# Exploring a minibinder's interface with Sigma 54 modulation protein

The surface covered by the binder was a stretch of beta strands and adjoining loops, where acidic and basic side chains lay among small hydrophobic patches. It belonged to the Sigma 54 modulation protein / S30EA ribosomal protein from Bacteroidota, and the 93-residue minibinder faced it with its first two helices.

Target sequence: MTIQLNSDNNLTLHEAFRAQLNTLLSEELSRFGAHITRIEAHFSDENGQKEGQNDKLCKLEARLEGMKPIVVSNNGNTHELAVKGAINKLKTSLDSALGRLNNH

Starting binder: SLPEIIETITKIIQNIIQLVLTKLDIAQTKKDIKADKAKLAAVRAAGDDKEKEADVAEELKLLYQVLDHLYWKYNYTFNKLIENIKKLIRLLN

Folding the sequences together gives this model.
Amino acid sequence: MTIQLNSDNNLTLHEAFRAQLNTLLSEELSRFGAHITRIEAHFSDENGQKEGQNDKLCKLEARLEGMKPIVVSNNGNTHELAVKGAINKLKTSLDSALGRLNNH
Amino acid sequence: SLPEIIETITKIIQNIIQLVLTKLDIAQTKKDIKADKAKLAAVRAAGDDKEKEADVAEELKLLYQVLDHLYWKYNYTFNKLIENIKKLIRLLN
Repeated sequence: MTIQLNSDNNLTLHEAFRAQLNTLLSEELSRFGAHITRIEAHFSDENGQKEGQNDKLCKLEARLEGMKPIVVSNNGNTHELAVKGAINKLKTSLDSALGRLNNH
Repeated sequence: SLPEIIETITKIIQNIIQLVLTKLDIAQTKKDIKADKAKLAAVRAAGDDKEKEADVAEELKLLYQVLDHLYWKYNYTFNKLIENIKKLIRLLN
């Protein structure tokens, strides 16, 4: 499984956080490793000045062997919270997609 | 410096490759959406399988989310290409 981390031009992901993200994504998605070929994560700050929905956005794109890709997004108060929420959504989508594949 | 110039040219080539791959992904996703629209219409016309209708409708919704993401990714990659071209021009001056 290949992990790619991206951010908008106005946002820098520091080396320590990038290492933390690589570890987090690898560990949390490890049980799907037979199916996932690539994970792309994208981080941005929303400029909307919104409260309650938080202004940190994380998008995850999962490329799968023999299946259509899955994308999810999540907002959080911090980039860490945004990615953790996106990971949970991705795991739910993967479980659902793999459950359908196995029920034939 | 020469190493920086070579690195920047490499990034430009990678950006161009990614733009092509993203365009291919967009085309495939549009094809999948078209197929699922036809499938949904057929399931609704038969009217005898609400669970299958809901599954196809959900898959179609997810495909539109993928399409939106791919359009965003194309624009993001194009902007990176432009930045790398500007950087190369600076390094050659």

Every structure and binding outcome described here was predicted by computer, and none was measured. Each design was built from, and compared with, the best one so far, called the working design.

## Leu70 to Phe

Changing Leu70 to Phe, on the binder's second helix, had a large positive predicted effect. Leucine had made no consistent contact, whereas the phenyl ring rested against target Arg63 and Pro69, probably because its larger, flat surface could reach them. Binder Glu83 also gained contact with target Asn9. This became the working design.

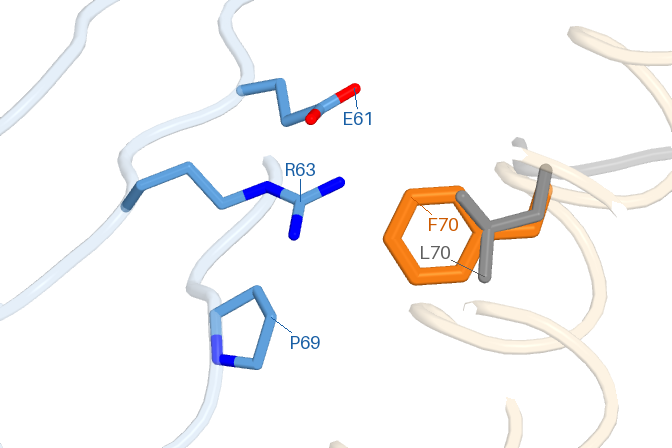
Leu70 to Phe near target Glu61, Arg63 and Pro69, with the old side chain in gray, the new one in orange and target residues in blue. Each close-up shows one of several predicted models, with close polar atoms joined by dashes; the discussion ignores those that don't recur across predictions.

## His69 to Glu

The neighboring binder mutation, His69 to Glu, was expected to reduce affinity sharply. Histidine had hydrogen-bonded to target Glu61 and lain against both it and Val71. The mutant could not be reliably placed on the target, plausibly because one carboxylate would now face another. His69 stayed.

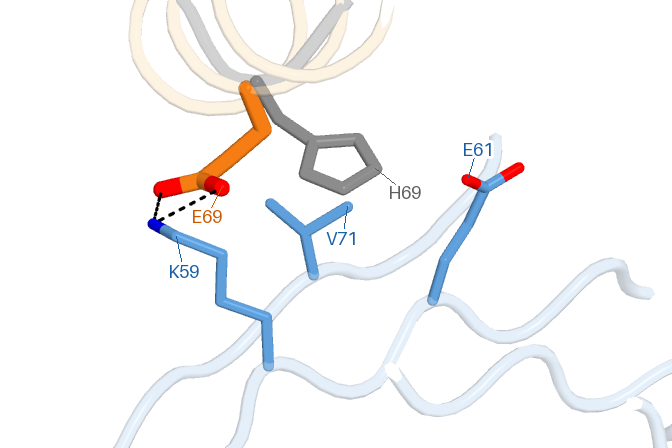
His69 to Glu beside target Lys59, Glu61 and Val71.

## Asp25 to Leu, Gln65 to Met and Glu83 to Ile

This design combined Asp25 to Leu on the first helix with Gln65 to Met and Glu83 to Ile on the second, and was expected to hurt binding badly. Binder Asp25 had formed a salt bridge with target Arg63, while Gln65 had grazed target Val71 and Glu83 had leaned on target Asn9. No dependable binding mode emerged, and the design was dropped. Losing the salt bridge may have mattered, but the three effects could not be separated.

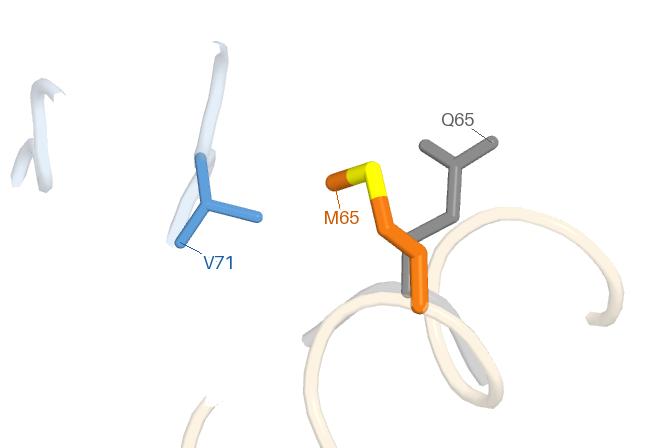
Gln65 to Met near target Val71, with the variant overlaid on the working design's pose.

## His69 to Arg

For binder His69 to Arg, the predicted effect was strongly negative. Arginine still touched target Val71 but lost the hydrogen bond and packing with Glu61, and binder Lys80 lost its hydrogen bond to the backbone of target Ser7. A positive charge might seem suited to a nearby glutamate, but the compact histidine ring apparently fitted in a way the long arginine could not. Histidine was retained.

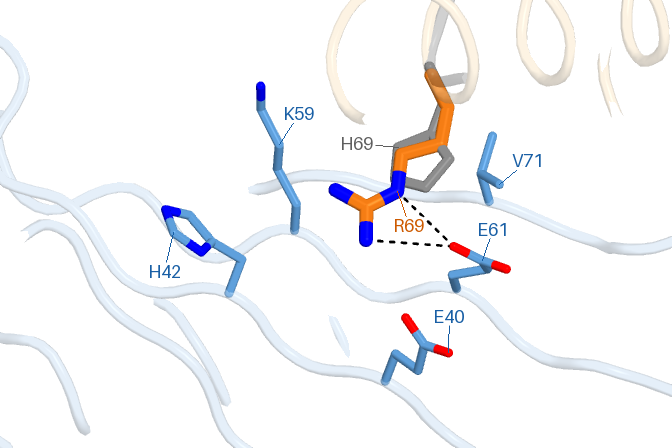
His69 to Arg among target Glu40, His42, Lys59, Glu61 and Val71.

## Glu58 to Leu, Leu63 to Asp and Glu83 to Gly

Together, the second-helix mutations Glu58 to Leu, Leu63 to Asp and Glu83 to Gly were expected to enhance affinity. Binder Leu58 lay against target Arg100, where glutamate had found no lasting partner. Binder Asp63 turned a glancing contact with target Lys68 into a salt bridge, while Gly83 kept only a faint contact with target Asn9.

Elsewhere, binder His69, Trp72 and Lys73 gained packing against target Lys59, Leu57 and His42, respectively. Losses included the salt bridge from binder Glu59 to target Lys68 and the contact of binder Phe70 with target Pro69. No single mutation could take the credit, and all three entered the working design.

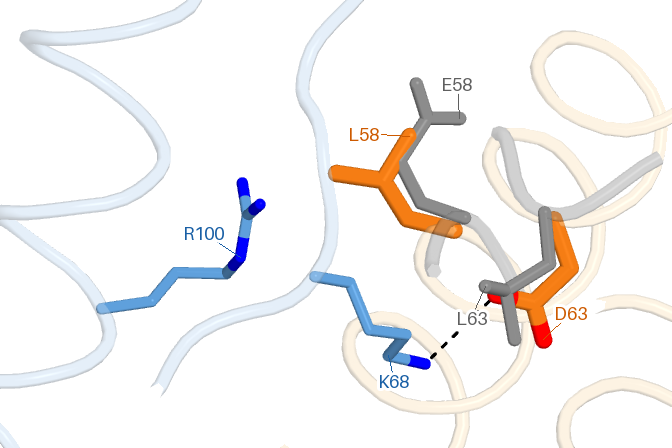
Leu63 to Asp and Glu58 to Leu with target Lys68 and Arg100.

## Phe70 to Tyr

Mutating binder Phe70 to Tyr left predicted affinity about the same. Phenylalanine had rested against target Glu61 and Arg63. Tyrosine hydrogen-bonded to both and kept the packing with Glu61. The new bonds may only have repaid the cost of stripping water from the polar groups. The working design kept Phe70.

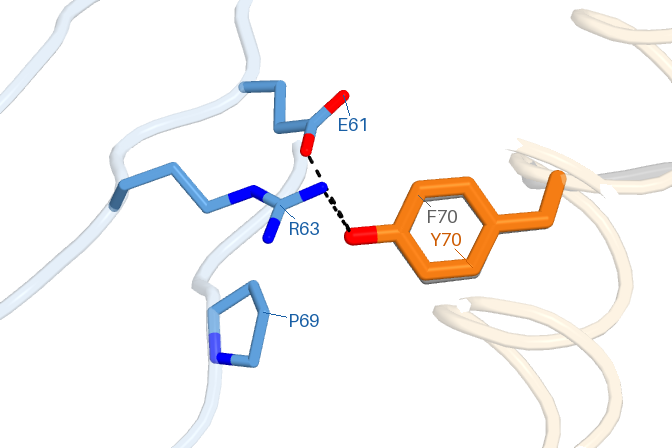
Phe70 to Tyr beside target Glu61, Arg63 and Pro69.

## Asp32 to Gln, Asp63 to Ala and Asn84 to Ser

With Asp32 to Gln on the first helix, and Asp63 to Ala and Asn84 to Ser on the second, the predicted effect was neutral. Binder Gln32 touched target Lys68 as aspartate had, but Ala63 gave up the salt bridge to that lysine, and Ser84 lost a marginal contact with target Asn9. The bridge therefore seemed dispensable, unless gains such as binder Tyr76 meeting target Asp8 offset its loss. These mutations were not carried forward.

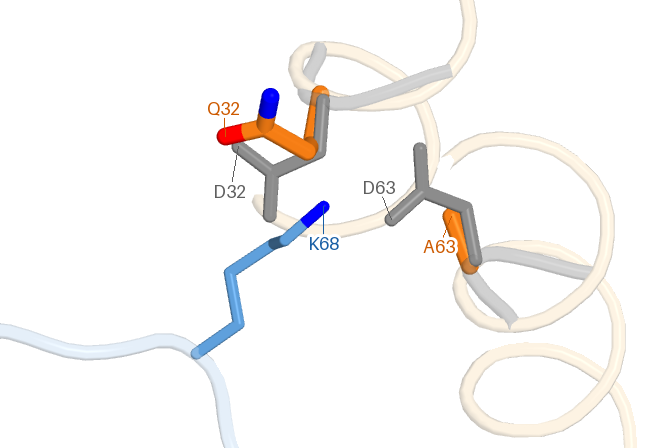
Asp32 to Gln and Asp63 to Ala around target Lys68.

## Lys80 to Phe

Farther along the second helix, Lys80 to Phe was expected to reduce affinity greatly. Lysine had hydrogen-bonded to the backbone of target Ser7 and shared a backbone hydrogen bond with Asn9. Phenylalanine lay against target Ser7, Asp8 and Asn9 without either bond, and binder Tyr76 lost its bond to the backbone of target Asn6. Nonpolar contact appeared a poor substitute along this polar stretch, and Lys80 remained.

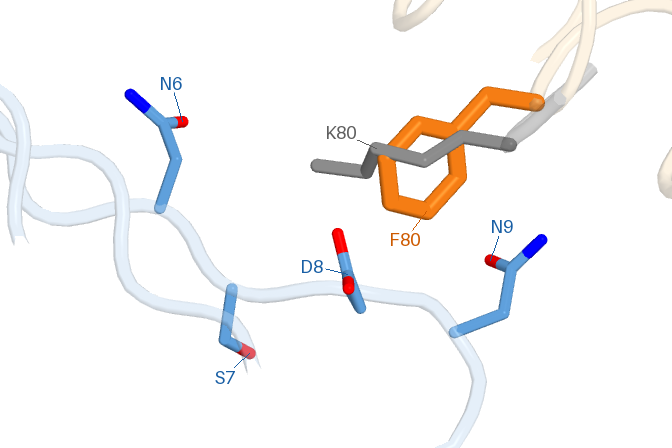
Lys80 to Phe alongside target Asn6, Ser7, Asp8 and Asn9.

## Lys73 to Ser

Shortening Lys73 to Ser, on the same helix, had a large negative predicted effect. Lysine had formed salt bridges with target Glu40 and Glu61 and lain against His42, whereas serine only brushed His42. Reaching both acids seemed to outweigh the lysine's closeness to the positive target Arg63. The mutation was discarded.

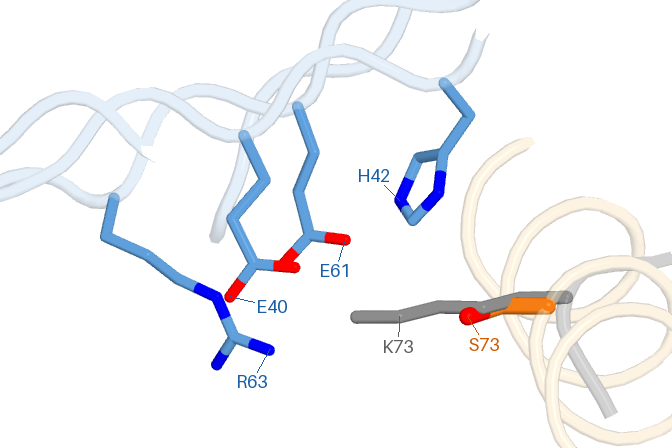
Lys73 to Ser facing target Glu40, His42, Glu61 and Arg63.

## Val66 to Phe, His69 to Gln and Tyr76 to Phe

Combining Val66 to Phe, His69 to Gln and Tyr76 to Phe along the second helix was expected to hurt binding severely. Binder Val66 had sat against target Val71, and His69 had engaged target Lys59, Glu61 and Val71. Binder Tyr76 had hydrogen-bonded to the target backbone at Asn6, Ser7, Asp8 and Phe43. With no trustworthy model of the new complex, added bulk, the lost histidine and the missing hydroxyl all remained possible causes. The working design was unchanged.

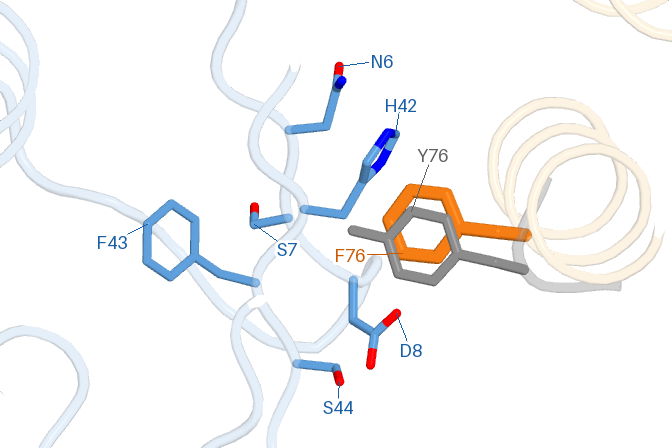
Tyr76 to Phe near target Asn6, Ser7, Asp8, His42 and Phe43.

## Tyr64 to Lys, His69 to Met and Tyr76 to Phe

Another second-helix design carried Tyr64 to Lys, His69 to Met and Tyr76 to Phe, and its predicted effect was strongly negative. Binder position 64 made no stable contact before or after. Met69 still touched target Lys59 and Val71 but no longer engaged Glu61, and binder Phe76 stayed against the target without tyrosine's hydrogen bonds. The lost polar contacts were the likeliest cause, though neither mutation was tested alone. None of the three was kept.

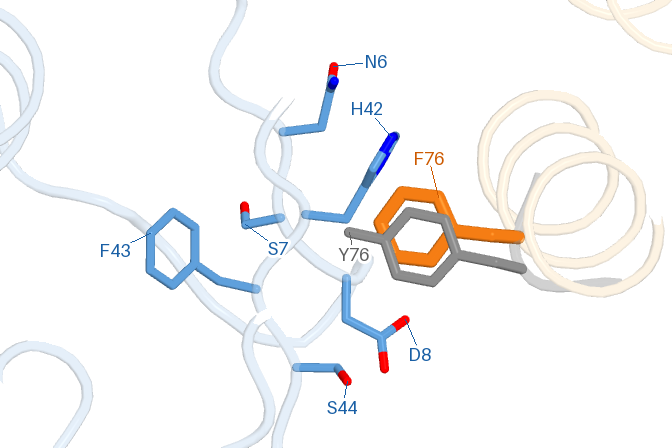
Tyr76 to Phe with target Asn6 through Asp8 and His42 through Ser44.

## Asp25 to His, Asp55 to Leu and Gln65 to Asn

Asp25 to His on the first helix, joined by Asp55 to Leu and Gln65 to Asn on the second, was expected to reduce affinity steeply. The salt bridge from binder position 25 to target Arg63 dwindled to a light touch. Binder Leu55 lost aspartate's faint contacts with target Arg100 and His104, while Asn65 skimmed target Val71 as glutamine had. The design was set aside. Both designs lacking Asp25 had fared poorly, suggesting that its charge mattered, although both also altered Gln65.

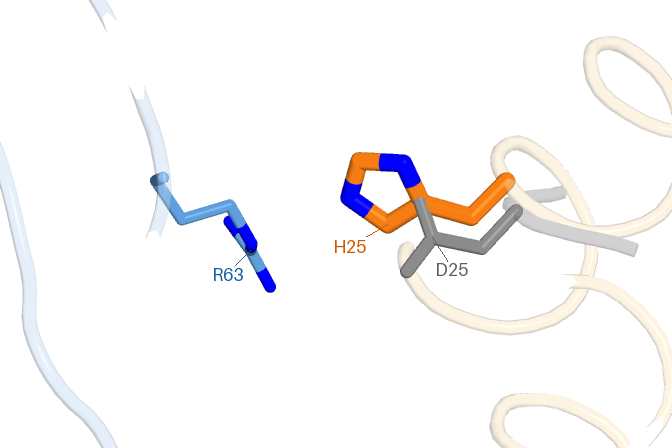
Asp25 to His opposite target Arg63.

## Asp32 to Pro, Asp55 to Glu and Lys73 to Thr

The binder mutations Asp32 to Pro, Asp55 to Glu and Lys73 to Thr had a large negative predicted effect. Pro32 lost contact with target Lys68, and Glu55 found no regular partner. Thr73, like serine before it, only grazed target His42 and formed no salt bridges. That loss could have sufficed, but proline may also have disturbed the first helix. The working design stood.

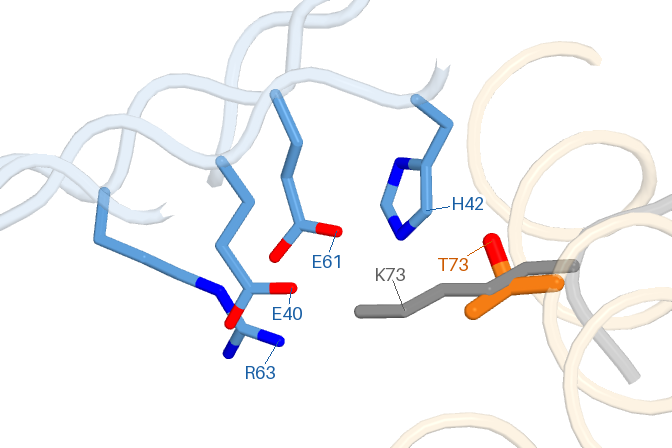
Lys73 to Thr near target Glu40, His42, Glu61 and Arg63.

## Phe70 to Val, Trp72 to Glu and Lys73 to Ser

At the center of the interface, Phe70 to Val, Trp72 to Glu and Lys73 to Ser were together expected to hurt binding greatly. The binder gave up the lysine that bridged two target acids and two rings, Phe70 against target Glu61 and Arg63, and Trp72 against target His42, Leu57 and Lys59. The prediction did not settle on a bound arrangement, so new contacts were unknown. Lys73 to Ser had already been very costly alone, and this design was also dropped.

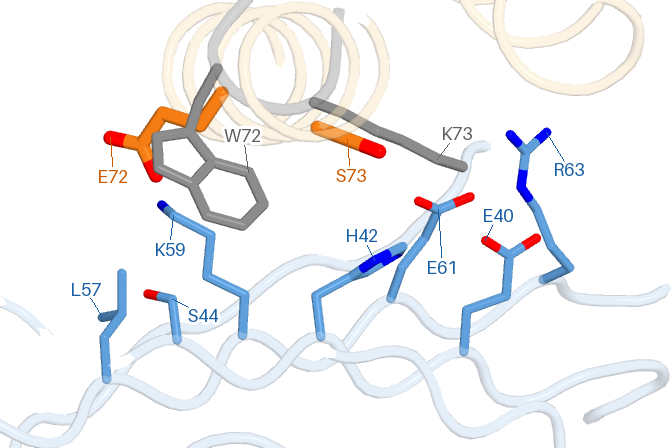
Lys73 to Ser and Trp72 to Glu overlaid on the working design's pose, near target Glu40, His42, Leu57, Lys59 and Glu61.

## Trp72 to Glu

On its own, binder Trp72 to Glu was expected to reduce affinity. Glutamate formed a salt bridge with target Lys59 but surrendered the indole's broad contact with His42, Leu57 and Lys59. Binder His69 and Lys73 also lost some packing. One ion pair apparently could not replace that coverage, so Trp72 stayed.

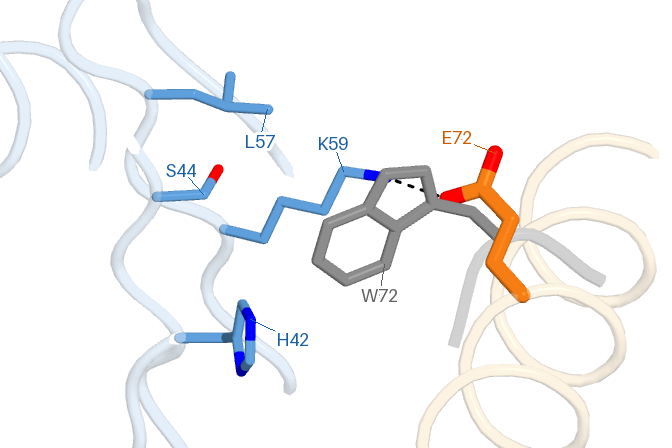
Trp72 to Glu beside target His42, Ser44, Leu57 and Lys59.

## Val66 to Tyr

Enlarging Val66 to Tyr on the second helix gave a strongly negative predicted effect. Tyrosine kept valine's contact with target Val71 and added Pro69. However, binder His69, Phe70 and Lys73 lost packing with target Glu61, Arg63 and His42, respectively, suggesting that the bulky ring unseated its neighbors. Valine was retained.

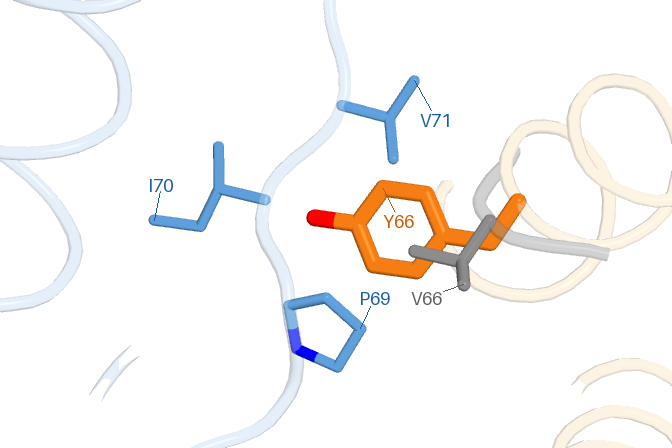
Val66 to Tyr next to target Pro69, Ile70 and Val71.

## What this target wants from a binder

The best design overall carried Leu70 to Phe together with Glu58 to Leu, Leu63 to Asp and Glu83 to Gly. Its interface was modelled with confidence, and the four mutations were expected to enhance affinity greatly over the start.

Final binder: SLPEIIETITKIIQNIIQLVLTKLDIAQTKKDIKADKAKLAAVRAAGDDKEKEADVALELKLDYQVLDHFYWKYNYTFNKLIGNIKKLIRLLN

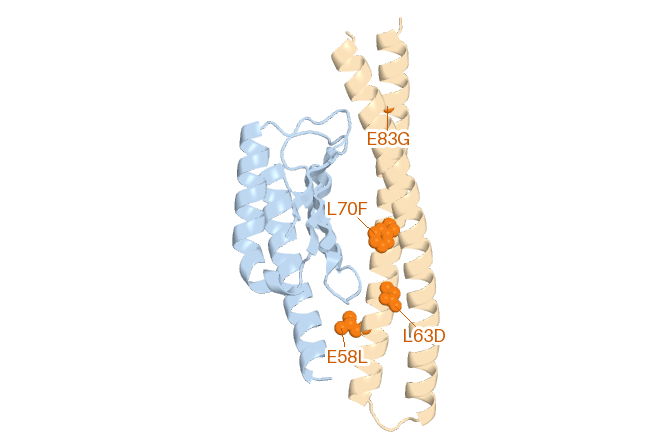
The final complex, with the target in pale blue, the binder in pale orange and side chains that differ from the start as orange spheres.

The predictions favored an interface carried by the binder's second helix. They preferred a compact valine at 66, a histidine at 69 bonded to target Glu61, and a lysine at 73 reaching target Glu40 and Glu61. Aromatic rings suited binder positions 70, as phenylalanine or tyrosine, and 72, as tryptophan. Along the target's exposed backbone, they favored hydrogen bonds from binder Lys80 and probably Tyr76.

Support for binder Tyr76, for Asp25 opposite target Arg63 and for Leu58 against target Arg100 came only from combined mutations, and the salt bridge from binder Asp63 seemed optional. The predictions argued against extra bulk at binder position 66, replacing the histidine at 69, shortening the lysine at 73, exchanging the ring at 72 for an acid, and trading hydrogen bonds to the target backbone for nonpolar contact.